# A nanobody on the loops of ParB

The nanobody in this study covers a surface of the chromosome partitioning protein ParB, from Cellvibrio sp., built mainly of loops. In one, a pair of glutamates lies among hydrophobic and aromatic residues, with nonpolar helix residues nearby. Another is largely polar, with charged side chains around it.

Target sequence: MIVEKPWAFDDDQTITIGERKYNVHAAIFMAEKLPVKNLELEEMYIEYRAPCKDNFRDFIAHIKLVNDADLSYPIILNENGALIDGKHRLAKAILEGRKTILAKRFVKEPASIWRYAE

Starting nanobody: DVQLVESGGGLVQAGGSLRVSCAASGRTDGLVAMGWFRQAPGKEREFVAAIKGVLASTYYADSVKGRFTISRDSAKNTVYLQMNSLKPEDTAVYYCAARTSDRSGDVVLEDAYDYWGQGTQVTVSS

Predicted starting complex, target first:
Amino acid sequence: MIVEKPWAFDDDQTITIGERKYNVHAAIFMAEKLPVKNLELEEMYIEYRAPCKDNFRDFIAHIKLVNDADLSYPIILNENGALIDGKHRLAKAILEGRKTILAKRFVKEPASIWRYAE
Amino acid sequence: DVQLVESGGGLVQAGGSLRVSCAASGRTDGLVAMGWFRQAPGKEREFVAAIKGVLASTYYADSVKGRFTISRDSAKNTVYLQMNSLKPEDTAVYYCAARTSDRSGDVVLEDAYDYWGQGTQVTVSS
Repeated sequence: MIVEKPWAFDDDQTITIGERKYNVHAAIFMAEKLPVKNLELEEMYIEYRAPCKDNFRDFIAHIKLVNDADLSYPIILNENGALIDGKHRLAKAILEGRKTILAKRFVKEPASIWRYAE
Repeated sequence: DVQLVESGGGLVQAGGSLRVSCAASGRTDGLVAMGWFRQAPGKEREFVAAIKGVLASTYYADSVKGRFTISRDSAKNTVYLQMNSLKPEDTAVYYCAARTSDRSGDVVLEDAYDYWGQGTQVTVSS
């Protein structure tokens, strides 16, 4: 993304999981050195929130993102196993009938990737 | 920590139906599975049903297959057990259980679950 203003934590994509608000781009960057594991989809967490808004254009946009997803890039999980990044890759793996997905999981999350949610 | 609260138990005549609920609260990120166990008087607690993983795969004890249906409402962090064609032998305290970060054990085993509710009584009269 090209940004005309100075970067700030909330200018990037964020996701709130529990009391932590994650900067997704920072998490991707810090996850680069984490080991890749092949996770069984049936052993992933049961909580799954759909990203769609209540409009048809947004629904179609997410279908395209699923179709365009590249499963060679691991999804990123927080230290509890919840998804920080990779919803469209996860959706694609499910639609293709795969049993596993490539994943990276933080053991201890660096302070640079999250802040307390307000 | 995860808190589990069961509700919906009660008295029902044989052949009837009842729906029990289990609401999860607290640190629910990373929940892998939720399930139902039951304990009849003088018997050991036994597996009833479970729902697991991102595909919400369902598992049932043979004694309840075709009569009970487990389902989940992710918006409410709630799991339901719809019990149809109830028999007197279904009389028990029904316990909700949840698995978080551990990935060991078959969902039919009690040791596969980290957290337990207090139970709700289901009584099926003949």

Every structure and binding outcome here comes from prediction, not measurement. Residues are numbered sequentially along each chain, without an antibody scheme.

At the outset, the binder's CDR2 lies along target residues L41 to Y48 and reaches the helical L90 and I94, while D29 in CDR1 meets the target's I17 and N80. Each round makes one change to the template, the best design so far, and is judged against it.

## Round 1: G to T at position 53

In predicted binding, the variant with G to T at position 53 is impaired. This CDR2 glycine grazes the target's L41, E42, M44, Y45 and I46, and with threonine the complex cannot be modelled reliably. A side chain that branches right beside the backbone may fit poorly here. The template keeps G53.

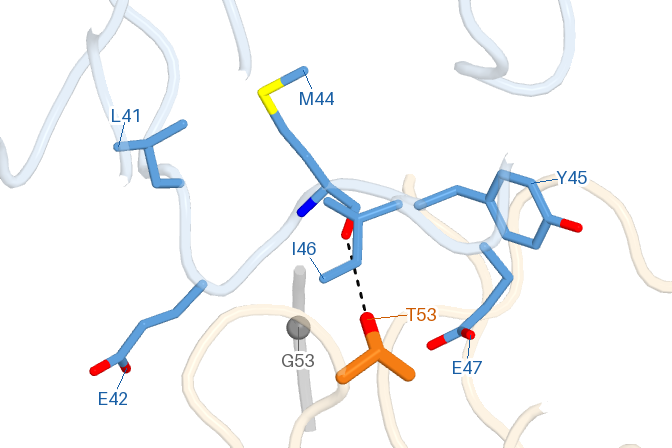
G to T at position 53, with the old side chain gray, the new one orange, and target residues including M44, Y45 and I46 blue. Dashes in these pictures mark polar contacts in a single prediction; the description keeps to bonds found in a majority of the models.

## Round 2: R to S at position 103

If R to S at position 103 is introduced, binding is expected to stay about the same. The CDR3 arginine only brushes the target's E43, and serine finds no lasting partner. Packing between binder I51 and target I46 also disappears, apparently at little cost. The template stands.

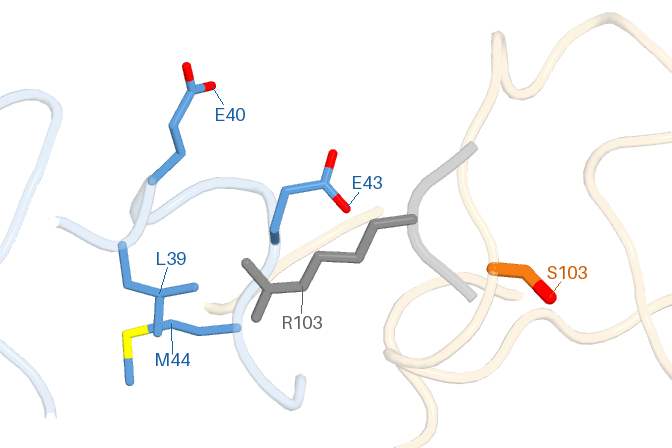
R to S at position 103, near target residues E40, E43 and M44.

## Round 3: S to R at position 101

For S to R at position 101, the computed verdict is a loss. The CDR3 serine lightly touches the target's R105, and the arginine variant has no dependable placement. Crowding or repulsion between the two arginines could be responsible. Serine stays.

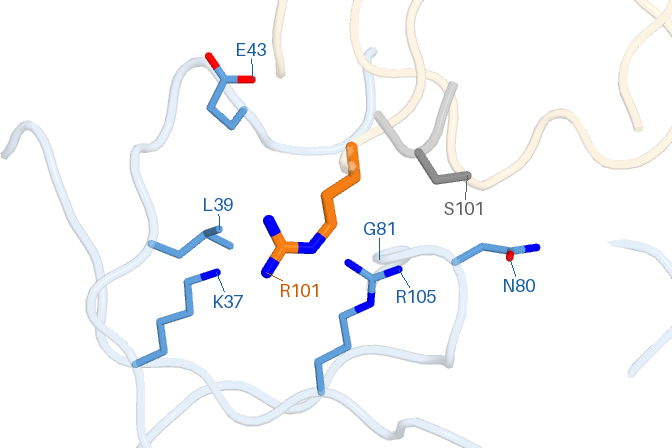
S to R at position 101, with target residues N80, G81 and R105.

## Round 4: V to L at position 54

Modelled binding is improved by V to L at position 54. In CDR2, valine rests against the target's L41, M44, Y48, L90 and I94. Leucine packs against I46, L90 and I94, and its backbone forms a hydrogen bond with that of target M44. The longer side chain may seat the loop better on this nonpolar patch.

Elsewhere, binder I51 leaves target I46, binder Y59 and R72 lose their respective hydrogen bonds to target E42 and I46, and binder R27 approaches the like-charged target R20. The variant nevertheless becomes the template.

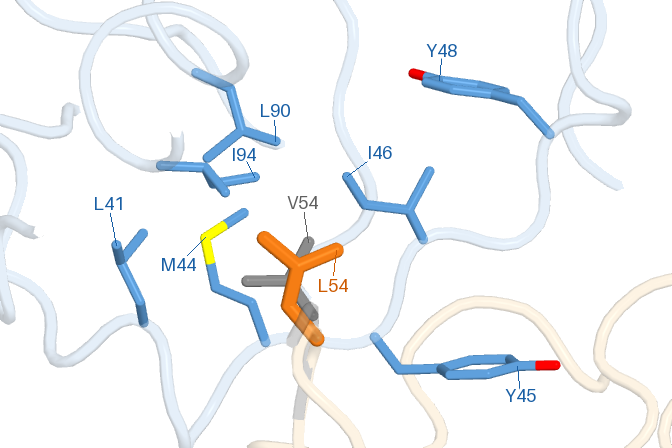
V to L at position 54, among target residues M44, I46, L90 and I94.

## Round 5: G to N at position 53

With G to N at position 53, binding is predicted to improve. Glycine merely skims the target's E42 and M44. Asparagine lies against target Y45 and hydrogen-bonds to the I46 backbone, while its own backbone bonds to Y48. Unlike threonine, it branches farther from the main chain, which may let it fit and present its amide.

Binder V32, L54 and L55 gain packing against target M44, L41 and E42 respectively, though a hydrogen bond from binder S101 to target R105 is lost. N53 is carried forward.

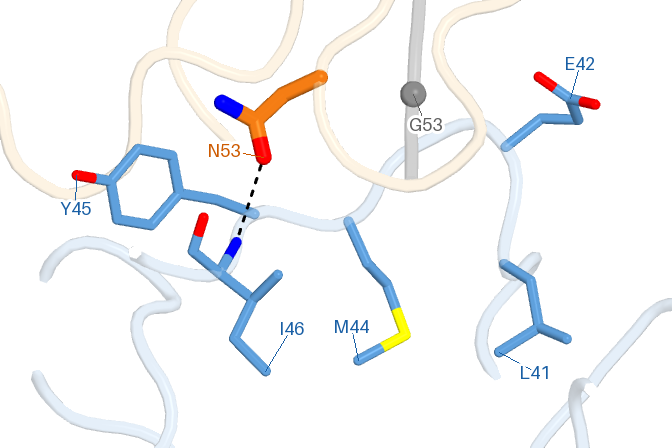
G to N at position 53, beside target residues M44, Y45 and I46.

## Round 6: G to L at position 30

The prediction for G to L at position 30 is a large loss. This CDR1 glycine makes glancing contact with the target's Y45, N80 and A82, and leucine yields no trustworthy arrangement. There may be too little room, or the loop may need glycine's backbone freedom. The change is dropped.

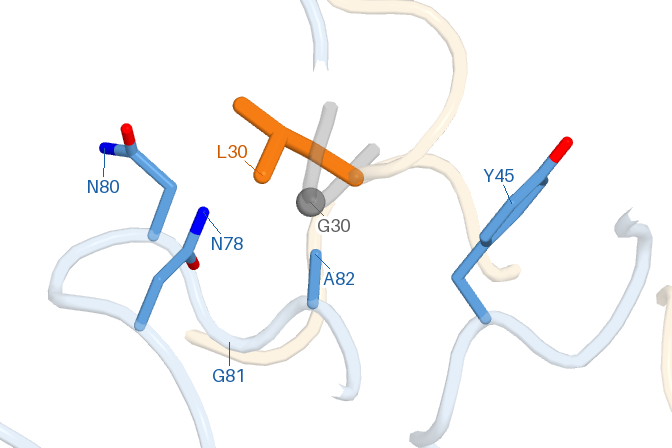
G to L at position 30, with target residues Y45, N80 and A82.

## Round 7: R to G at position 27

In computed binding, the variant with R to G at position 27 is severely impaired. The CDR1 arginine forms salt bridges with the target's E79 and E109 and leans against R20 and N80. Glycine can supply none of this, and no convincing complex emerges. The arginine's attractions seem to outweigh its closeness to the positive R20, and it stays.

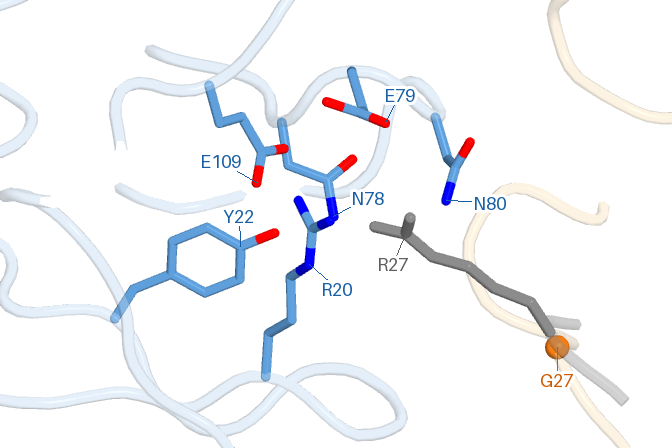
R to G at position 27, among target residues R20, E79, N80 and E109.

## Round 8: L to I at position 55

If L to I at position 55 is introduced, binding is expected to weaken. The CDR2 leucine touches the target's E42 and I94, whereas isoleucine exchanges I94 for L41. Target E42 gains a salt bridge from binder K52 and a hydrogen bond from binder Y59, so reaching the helix may matter more than these polar additions. The template keeps leucine.

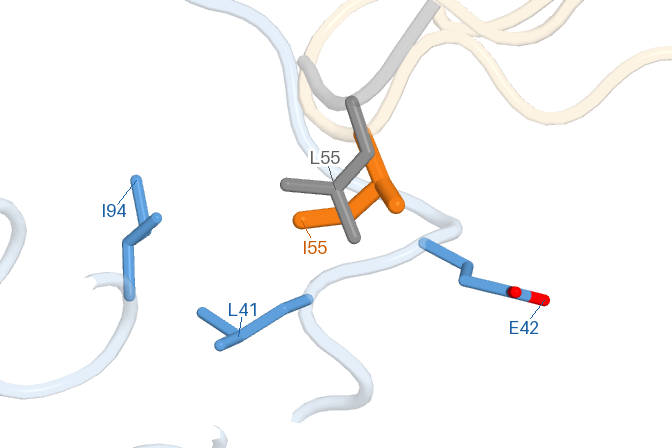
L to I at position 55, with target residues L41, E42 and I94.

## Round 9: Y to F at position 59

For Y to F at position 59, the computed verdict is neutral. In the template this CDR2 tyrosine only grazes the target's E42, and phenylalanine makes no persistent contact. The hydroxyl appears dispensable, and the template stands.

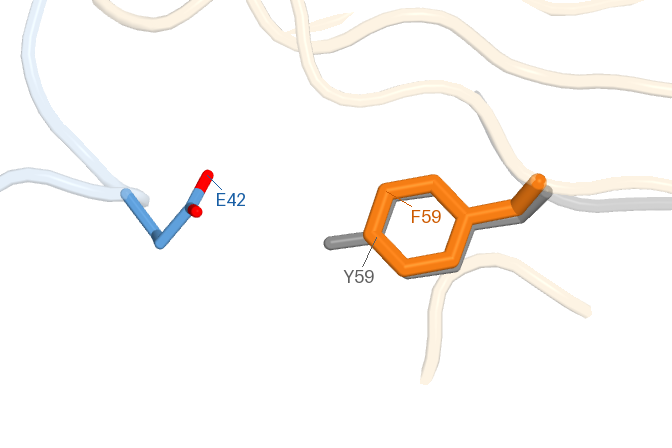
Y to F at position 59, near target residue E42.

## Round 10: R to Y at position 99

Predicted binding is greatly impaired by R to Y at position 99. The CDR3 arginine forms a salt bridge with the target's E43, while the tyrosine variant cannot be placed with confidence. A neutral, rigid ring is probably a poor substitute for that positive charge. R99 stays.

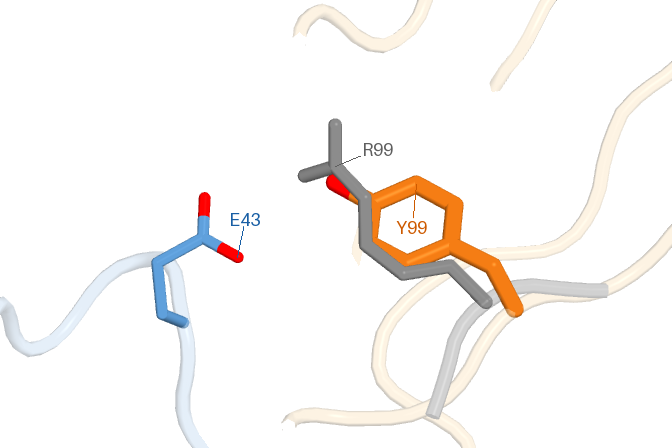
R to Y at position 99, beside target residue E43.

## Round 11: L to M at position 54

With L to M at position 54, modelled binding stays about the same. Methionine retains the target's L41, M44, I46 and L90 and adds E42 and Y45, but gives up I94 and the backbone bond to M44. Binder V32 gains target Y45, and binder K52 bridges to target E42, which loses its contacts with binder L55 and S57. The exchanges appear to cancel, and leucine remains.

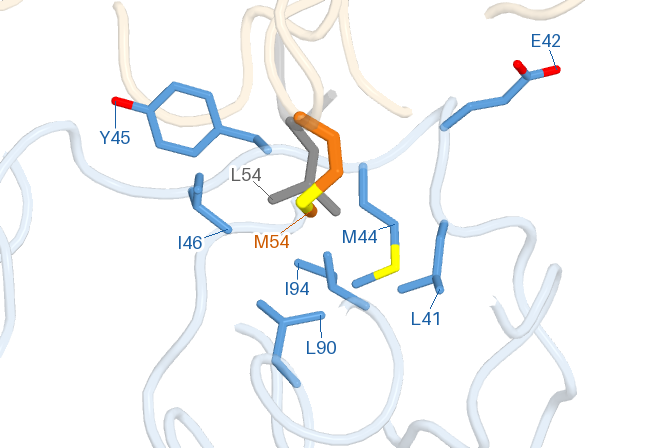
L to M at position 54, among target residues L41, M44, I46, L90 and I94.

## Round 12: G to E at position 30

The prediction for G to E at position 30 is a heavy loss. Glycine's light contact with the target's Y45, N80 and A82 gives way to an uncertain complex. An acidic residue fares much as leucine does, suggesting a problem of size or backbone shape. Glycine is kept.

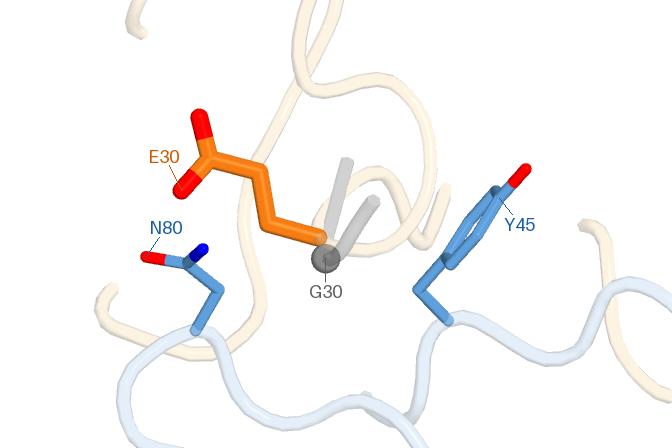
G to E at position 30, with target residues Y45 and N80.

## Round 13: Y to N at position 59

In predicted binding, the variant with Y to N at position 59 is essentially unchanged. Tyrosine's faint contact with the target's E42 goes, and asparagine holds none of its own. The ring too seems to contribute little. The template stays as it is.

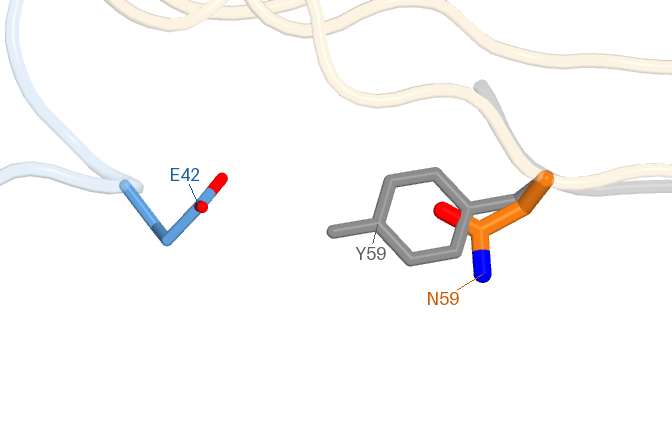
Y to N at position 59, near target residue E42.

## Round 14: G to M at position 30

If G to M at position 30 is introduced, binding is expected to weaken sharply. Where glycine skirts the target's Y45, N80 and A82, methionine gives no reliable model. Even a flexible, unbranched chain seems too much for this site, and G30 remains.

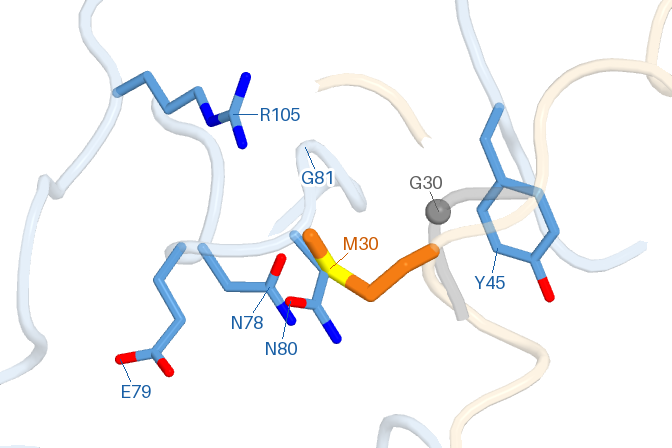
G to M at position 30, laid onto the template's pose, with target residues including Y45 and N80.

## Round 15: K to S at position 52

For K to S at position 52, the computed verdict is a large loss. The CDR2 lysine lies along the target's E42 and forms a salt bridge with E43. Short, uncharged serine presumably does neither, and the binder's placement becomes uncertain. Lysine is retained.

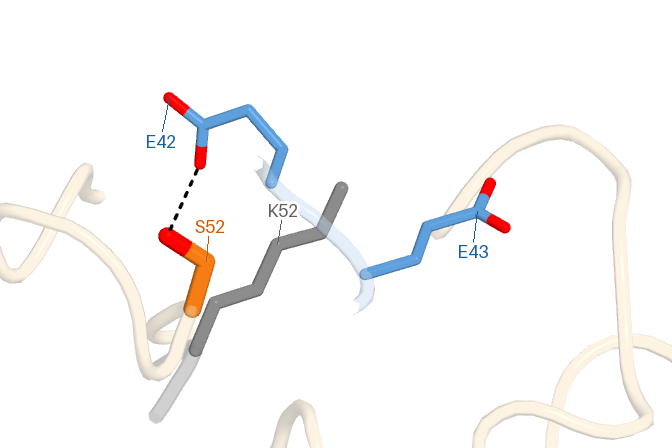
K to S at position 52, beside target residues E42 and E43.

## Round 16: S to A at position 101

Modelled binding is improved by S to A at position 101. Serine hydrogen-bonds to the backbone of target N80 and, through its own backbone, to target R105. Alanine only brushes N80, G81 and R105, so the contacts do not explain the gain. With the arginine result, it suggests that a small residue suits the site. A101 joins the template.

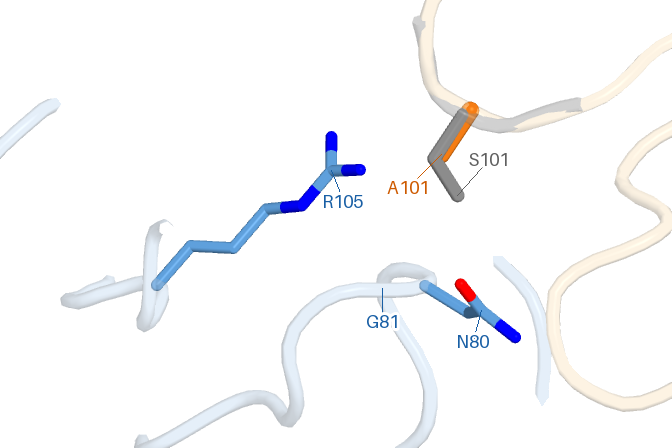
S to A at position 101, with target residues N80, G81 and R105.

## The resulting design

The best design combines V to L at position 54, G to N at position 53 and S to A at position 101. It is predicted to bind far better than the starting nanobody, with moderate confidence in the modelled interface.

Final sequence: DVQLVESGGGLVQAGGSLRVSCAASGRTDGLVAMGWFRQAPGKEREFVAAIKNLLASTYYADSVKGRFTISRDSAKNTVYLQMNSLKPEDTAVYYCAARTADRSGDVVLEDAYDYWGQGTQVTVSS

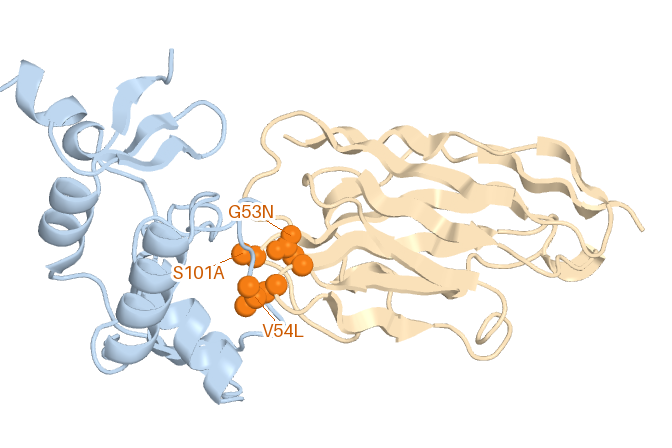
The whole final complex, with the target pale blue, the binder pale orange and the side chains that differ from the start as orange spheres.

## What this target wants from a binder

The predictions favor positive side chains facing the target's glutamates: binder R27 at E79 and E109, and binder K52 and R99 at E43. In CDR2 they favor asparagine at 53 to meet the target backbone, leucine or methionine at 54 to cover the nonpolar patch, and leucine at 55 to reach target I94. Binder position 101 does best with alanine among the residues tried, while 59 and 103 tolerate the changes made.

They disfavor removing any of those three positive charges, placing threonine at 53 or arginine at 101, and using valine at 54 or isoleucine at 55. At position 30 they favor keeping glycine and avoiding long side chains, whether charged or nonpolar.